# Designing an antibody against a DUF5629 protein

The target is a DUF5629 domain-containing protein from Gammaproteobacteria.

Target sequence: MTTLATALESSDMLLIDGLHAFDFTFDANGLLIECMDGRDLKRWKFTAEQVAAAIGAGDEWRLNDDQGEHQLVCLSAVSSDDDDDDEDDYDDEAPDLEAPAER

Starting antibody Fv, with each chain numbered sequentially: VH: QVQLVQSGAEVKKPGASVKVSCKASGYTFTTHEIHWVRQAPGQGLEWMGWIYPRSGDTNYAQKFQGRVTMTRDTSISTAYMELSRLRSDDTAVYYCARGPRLVPGNYLHYPRYWGQGTLVTVSS VL: DIQMTQSPSSLSASVGDRVTITCRASQSIDSFLNWYQQKPGKAPKLLIYAADTLQSGVPSRFSGSGSGTDFTLTISSLQPEDFATYYCQQGSDEPLTFGQGTKVEIK

This is the structural model for those sequences.
């Protein structure tokens, strides 16, 4: 049975309430998530019990701290790492692509 | 656990180049910035730049622009810093350090986990 | 470039003392100030980031405060293992810059 705890173990990226986490840590003391919102540091702490109570479908999860409900998105590097076809997506000048107009 | 292990000490003559390696383990190598910081004997810390291993994009301190090259090999989770045209005042301990994830809108840059350091001695 | 100035350059204190180190930025860096501890022959260790946030595993006797240009690292009750040099570092603008360091010696 998939839980947020197991999803976090395989996650390379985490979003909370639409913000990208520049760091997150899950251990026996719970889950710590850190984001920048503009130039403001935002931190969320969830106890191990709050993490265990999270409910999710796919890579989206909802969990609560003392301030309310938050939405997490857990992404793995495996699901996001294939770049073989990235030139096809935006390449109006396909060949050189790979090309001089590369970024 | 996050670990950064650097190559051993080097002795160089003025005008030579040095390439220091930094092998990372305990995390996904491609997701976090790698910073390079040096410390001359008895002196403070000096930031040299960072590399983002996924893309290979770099940002160098202006002082080192034109002399420093930062690269990586993602297949062996290793970052490299090469400093060319060495002078005696380049004698220092060179550190690699892992910074934060590179994410959209992230302006916070800080070396968090450090390698053990590599002494580079430049003497005539 | 943002210049970081620490004070004092060195100090001696006894075990149990409260120690305060200050750091001033040449322009506002909001709360983008980090503190490091470095022991002889070792790499720096992050103590505090974002001015007041304690890094995991760092003892609670360490604390940070400040915003804008003026920042303080405090050790509430100095221990023998706190003999080290302490550096502040701004992470607001590139190039990242460090203070010149504060050497803390235990009497």
């Amino acid at each position: 049975m998939t839980t947020l705890a197991t999803a976090l173990e395989s996650s390379d990226m985490l979003l909370i309430d639409g913000l990208h986490a520049f760091d997150f840590t899950f251990d026996a003391n719970g889950l710590l998530i850190e984001c920048m919102d503009g130039r403001d540091l935002k931190r969320w702490k969830f106890t191990a019990e709050q993490v265990a109570a999270a409910i999710g479908a796919g890579d989206e999860w909802r969990l609560n701290d003392d301030q309310g409900e938050h939405q997490l998105v857990c992404l793995s590097a495996v699901s996001s790492d294939d770049d073989d076809d990235d030139e096809d997506d935006y390449d109006d000048e396909a060949p050189d692509l790979e090309a001089p107009a590369e970024r | 656990q996050v670990q950064l292990v650097q190559s051993g000490a080097e002795v160089k003559k003025p005008g030579a180049s040095v390439k220091v390696s930094c092998k990372a383990s305990g995390y996904t190598f491609t997701t976090h910035e790698i910073h390079w910081v040096r410390q001359a004997p008895g002196q403070g810390l000096e930031w040299m730049g960072w590399i983002y291993p996924r893309s290979g994009d770099t940002n160098y301190a202006q002082k080192f622009q034109g002399r420093v090259t930062m690269t990586r090999d993602t297949s062996i989770s290793t970052a490299y810093m090469e400093l060319s045209r060495l002078r005696s005042d380049d004698t220092a301990v060179y550190y690699c350090a892992r910074g934060p994830r590179l994410v959209p809108g992230n302006y916070l840059h800080y070396p968090r986990y450090w390698g053990q350091g590599t002494l580079v001695t430049v003497s005539s | 470039d943002i210049q970081m100035t620490q004070s004092p350059s060195s100090l001696s204190a006894s075990v149990g003392d409260r120690v305060t180190i200050t750091c001033r930025a040449s322009q506002s860096i909001d709360s983008f100030l980090n503190w490091y501890q470095q022991k002889p022959g070792k790499a720096p260790k992050l103590l505090i980031y974002a001015a007041d946030t304690l890094q995991s595993g760092v003892p609670s006797r360490f604390s940070g405060s400040g915003s804008g240009t003026d920042f303080t690292l405090t050790i509430s009750s100095l221990q023998p293992e706190d003999f080290a040099t302490y550096y502040c570092q701004q992470g607001s603008d590139e190039p990242l810059t460090f203070g010149q360091g504060t050497k803390v010696e235990i009497k």

All structures and binding effects here are computed, and only experiments could confirm them.

## The light chain and the heavy CDR3 loop

The first step is light F32Y, at a CDR1 ring that rests against the target's M36 and R39. Predicted binding is weaker, and the complex has no reliable pose. The added hydroxyl may be hard to accommodate here.

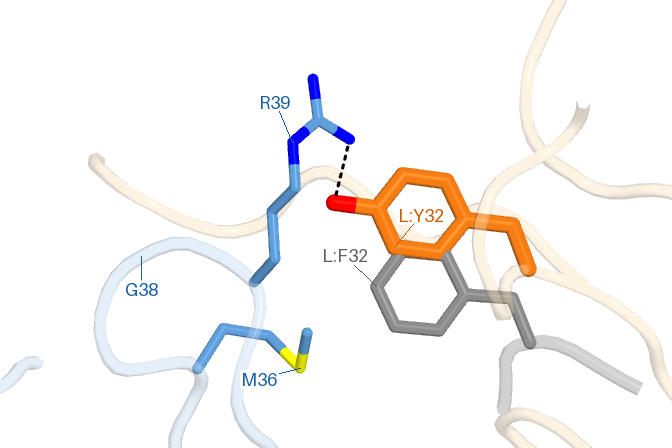
Light F32Y near target M36, G38 and R39, with the old side chain gray, the new one orange and the target blue. These views use one predicted model apiece and draw its polar contacts as dashes; the text counts only contacts that most of the models share.

Heavy L108M changes a CDR3 leucine that also contacts target M36. Predicted binding is essentially unchanged. The pose moves, but methionine keeps the contact, suggesting that either hydrophobic side chain serves. The baseline retains leucine.

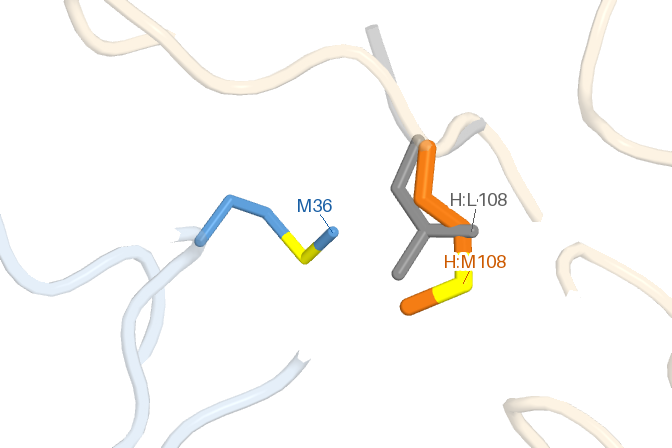
Heavy L108M beside target M36, with the old binder overlaid on the new pose.

Heavy V103L lengthens a valine nestled against target M13, H20 and F22. This is predicted to diminish binding sharply. No convincing pose emerges, perhaps because space is tight.

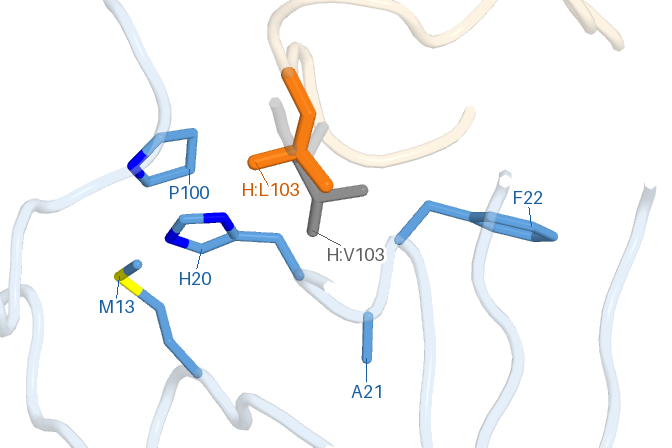
Heavy V103L with target M13, H20, A21 and F22.

Light D30N neutralizes an aspartate that forms a salt bridge with target R39. Predicted binding is weaker, and the placement becomes uncertain. Asparagine has a similar shape, so the charge probably matters.

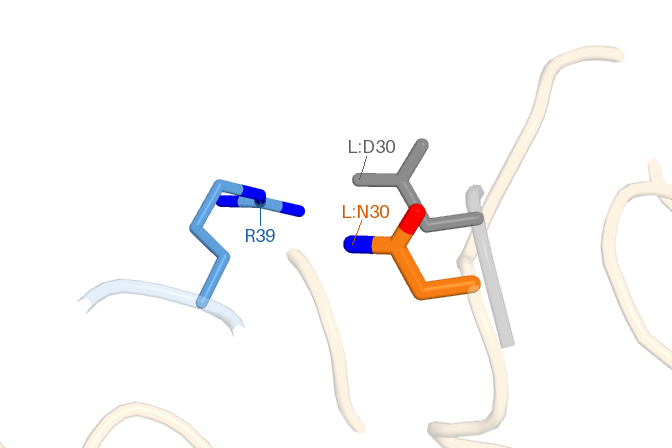
Light D30N next to target R39.

Next comes heavy P104R + heavy Y107F + light F32N. The proline sits against target H20, the tyrosine grazes G38, and the phenylalanine contacts M36 and R39. Predicted binding is much weaker, with no trustworthy pose. Losing proline's rigidity or phenylalanine's packing could be responsible, but the effects cannot be separated.

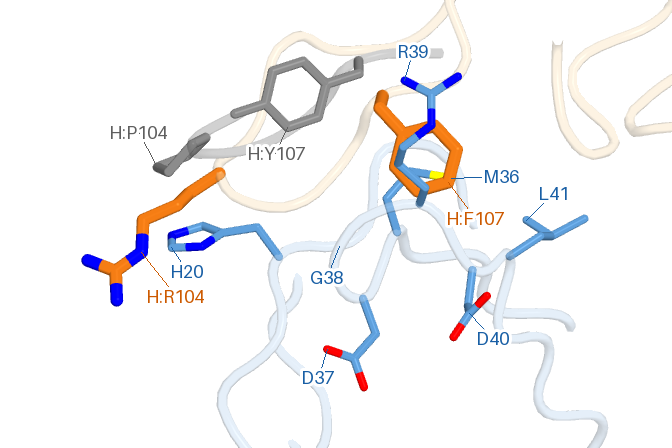
Heavy Y107F and P104R near target H20 and M36 through L41, with the variant overlaid on the earlier pose.

Light T53V swaps hydroxyl for methyl on a CDR2 residue lying against target R43. Predicted binding stays about level. Valine keeps that contact, so the hydroxyl seems dispensable, though the pose shifts and heavy T28 loses its hydrogen bond to target D12. The mutation is not kept.

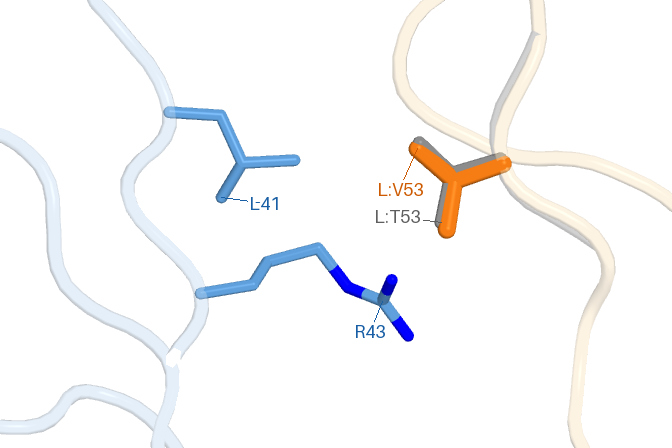
Light T53V near target L41 and R43, with the old binder overlaid on the new pose.

Heavy V103W returns to the valine beside target M13, H20 and F22. It is predicted to diminish binding greatly, leaving no dependable pose. Together with leucine, tryptophan suggests that this position has little room for larger side chains.

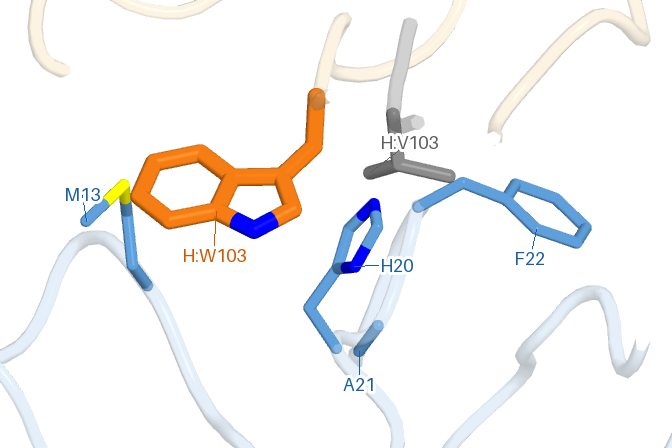
Heavy V103W with target M13, H20, A21 and F22.

## Around target R39 and F22

Light S92D replaces a CDR3 serine that hydrogen-bonds to target R39. Predicted binding is stronger, and this becomes the baseline. Aspartate forms a salt bridge with R39, and the charge pairing apparently outweighs heavy T28's lost contacts with target D12.

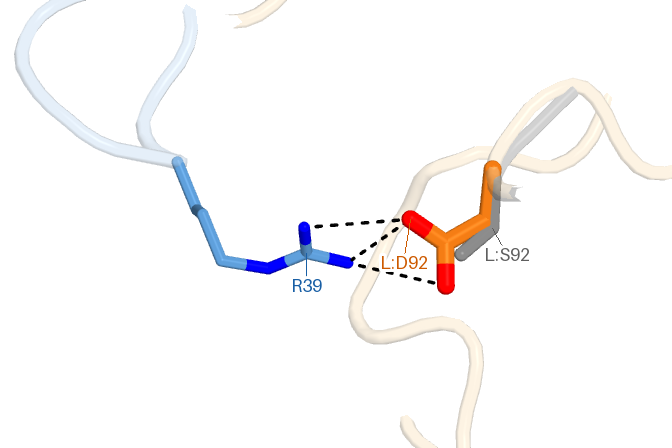
Light S92D beside target R39, with the old binder overlaid on the new pose.

Heavy P100G + Y107N + L108A shrinks a proline that packs against target F22 and two residues that, in this baseline, only brush M36. The combination is predicted to diminish binding. In the shifted pose, glycine scarcely reaches F22 and the other two make no lasting contact. Lost packing and a floppier loop may outweigh gains elsewhere, including a salt bridge from heavy R101 to target D23.

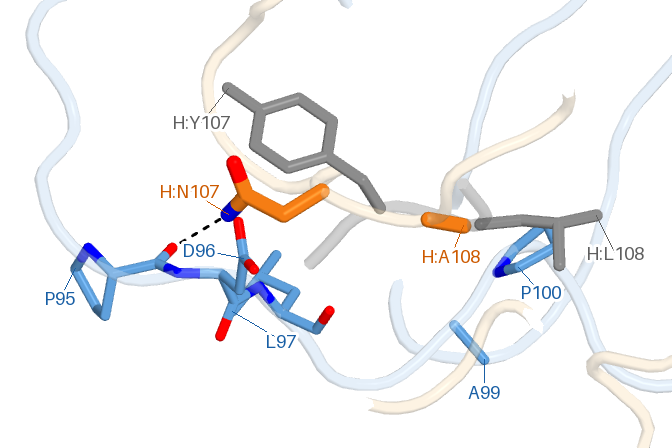
Heavy Y107N and L108A with target P95, D96, L97, A99 and P100, the old binder overlaid on the new pose.

The next step is heavy N106E + heavy Y110I + light T53F. Beforehand, the asparagine skims target M36, the tyrosine contacts F22, and the threonine meets R43. Predicted binding is stronger, and all three mutations join the baseline.

Heavy E106 forms a salt bridge with target R39, heavy I110 keeps the F22 contact, and light F53 spans L41 and R43. As the pose adjusts, light Y49 and the light L54 backbone gain hydrogen bonds to R43. Charge pairing and broader packing are both plausible contributors, but no mutation can be credited alone.

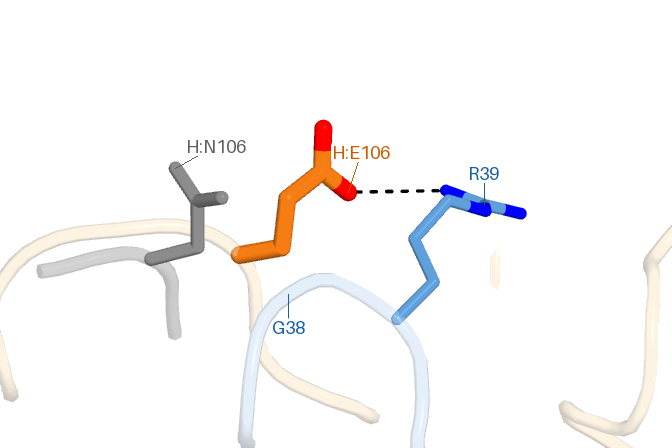
Heavy N106E with target G38 and R39.

## Heavy CDR1 and the CDR3 loops

Heavy T31I alters a CDR1 threonine that now makes only glancing contact with target D12. It is predicted to boost binding and is carried forward. Isoleucine packs against D12, M13 and A77, probably covering a partly nonpolar patch that threonine left open. With the pose shifted, heavy T28 regains its hydrogen bond to D12, while heavy R101 loses one to the D12 backbone.

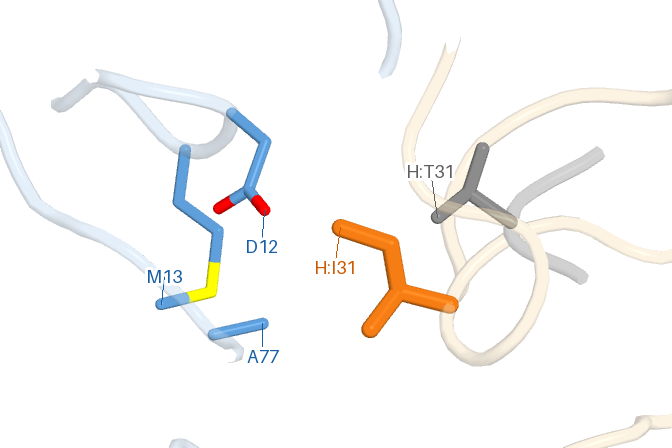
Heavy T31I with target D12, M13 and A77.

Heavy G105D adds a charged side chain where glycine just grazes target A101. Predicted binding is weaker. Aspartate finds no salt bridge, only faint contact with target H20 and M36. The pose moves, heavy I31 leaves A77, and heavy R101 trades its contacts with M13 and A21 for D12 and F24. The loop may depend on glycine's flexibility.

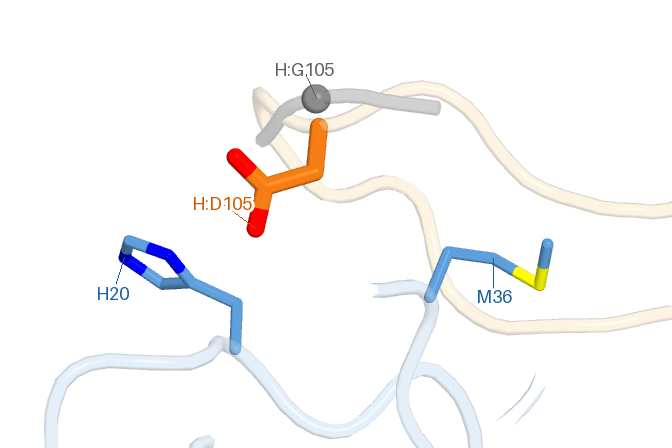
Heavy G105D near target H20 and M36, with the old binder overlaid on the new pose.

Heavy R101V + heavy G105M + light E94W comes next. The arginine packs against target M13 and F22 and hydrogen-bonds to the backbones of A21 and F22. The glycine skims A101, and the glutamate has no stable partner. Together, the mutations are predicted to diminish binding.

Valine preserves the F22 interactions but loses M13 and A21, and heavy V103 slips off F22. Methionine and tryptophan add only marginal contacts. Losing arginine's reach is a likely cause, though replacing glycine may also contribute.

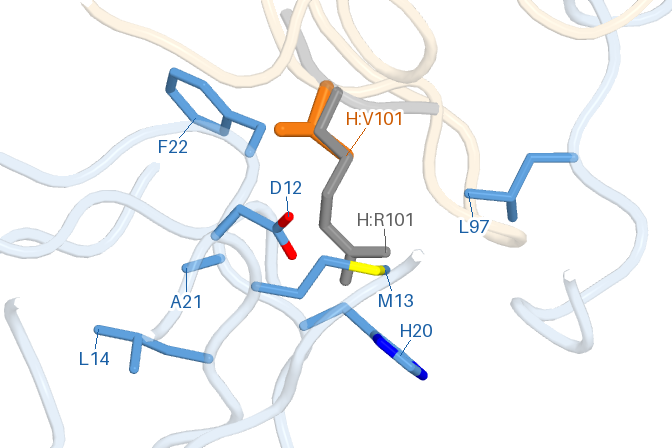
Heavy R101V among target D12, M13, L14, H20, A21, F22 and L97.

Light E94D shortens that same unpartnered glutamate. Predicted binding holds steady, and the baseline stands. Although the pose shifts, aspartate also makes no persistent contact, which may explain the indifference.

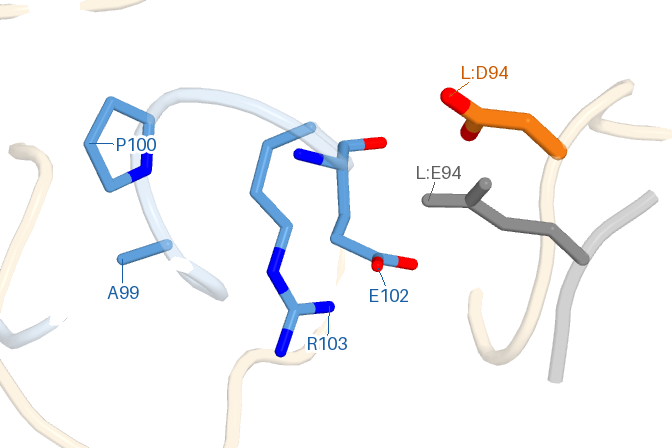
Light E94D with target A99, P100, E102 and R103.

## The light CDR2 region

This step combines heavy L102F + light Y49K + light L54Q. Heavy L102 brushes target L97. Light Y49, a framework residue, packs against E34 and L41 and hydrogen-bonds to E34 and R43, while the light L54 backbone also bonds to R43. Predicted binding is far weaker.

Phenylalanine packs against L97, glutamine keeps the backbone bond, and lysine forms salt bridges with D23 and E34. But the tyrosine's packing disappears, and the shifted pose breaks the salt bridges from heavy R98 to target D23 and from heavy E106 to target R39. The new charge pairs may merely displace existing ones, although no single mutation can be blamed.

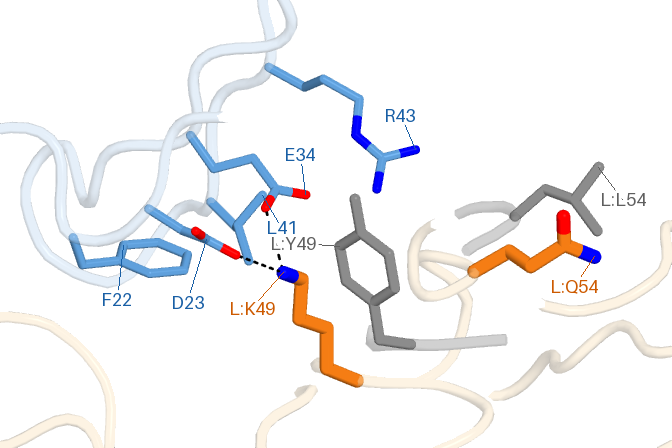
Light Y49K and L54Q with target F22, D23, E34, L41 and R43.

## What this target wants

The best design carries heavy T31I + N106E + Y110I and light T53F + S92D. Its modelled interface is confident, and predicted binding is much stronger than at the start.

Final sequence: VH: QVQLVQSGAEVKKPGASVKVSCKASGYTFTIHEIHWVRQAPGQGLEWMGWIYPRSGDTNYAQKFQGRVTMTRDTSISTAYMELSRLRSDDTAVYYCARGPRLVPGEYLHIPRYWGQGTLVTVSS VL: DIQMTQSPSSLSASVGDRVTITCRASQSIDSFLNWYQQKPGKAPKLLIYAADFLQSGVPSRFSGSGSGTDFTLTISSLQPEDFATYYCQQGDDEPLTFGQGTKVEIK

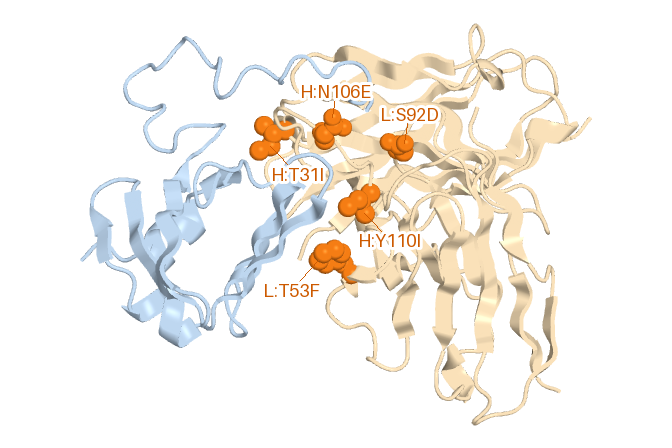
The final complex, with the target pale blue, the binder pale orange and mutated side chains as orange spheres.

The predictions favor acidic side chains around target R39, at light 30 and 92, with heavy E106 joining them as part of a combined change. Target D23 and E34 pair with the arginines at heavy 98 and 112.

Along target M13, H20 and F22, the favored design uses compact packing from heavy P100, V103, P104 and I110, the long reach of heavy R101, and isoleucine at heavy 31. Aromatic rings at light 32, 49 and 53 cover target M36, L41 and R43.

The predictions argue against enlarging heavy V103, replacing heavy G105, neutralizing light D30 or adding a hydroxyl to light F32. They also discourage adding salt bridges at the expense of established packing and charge pairs.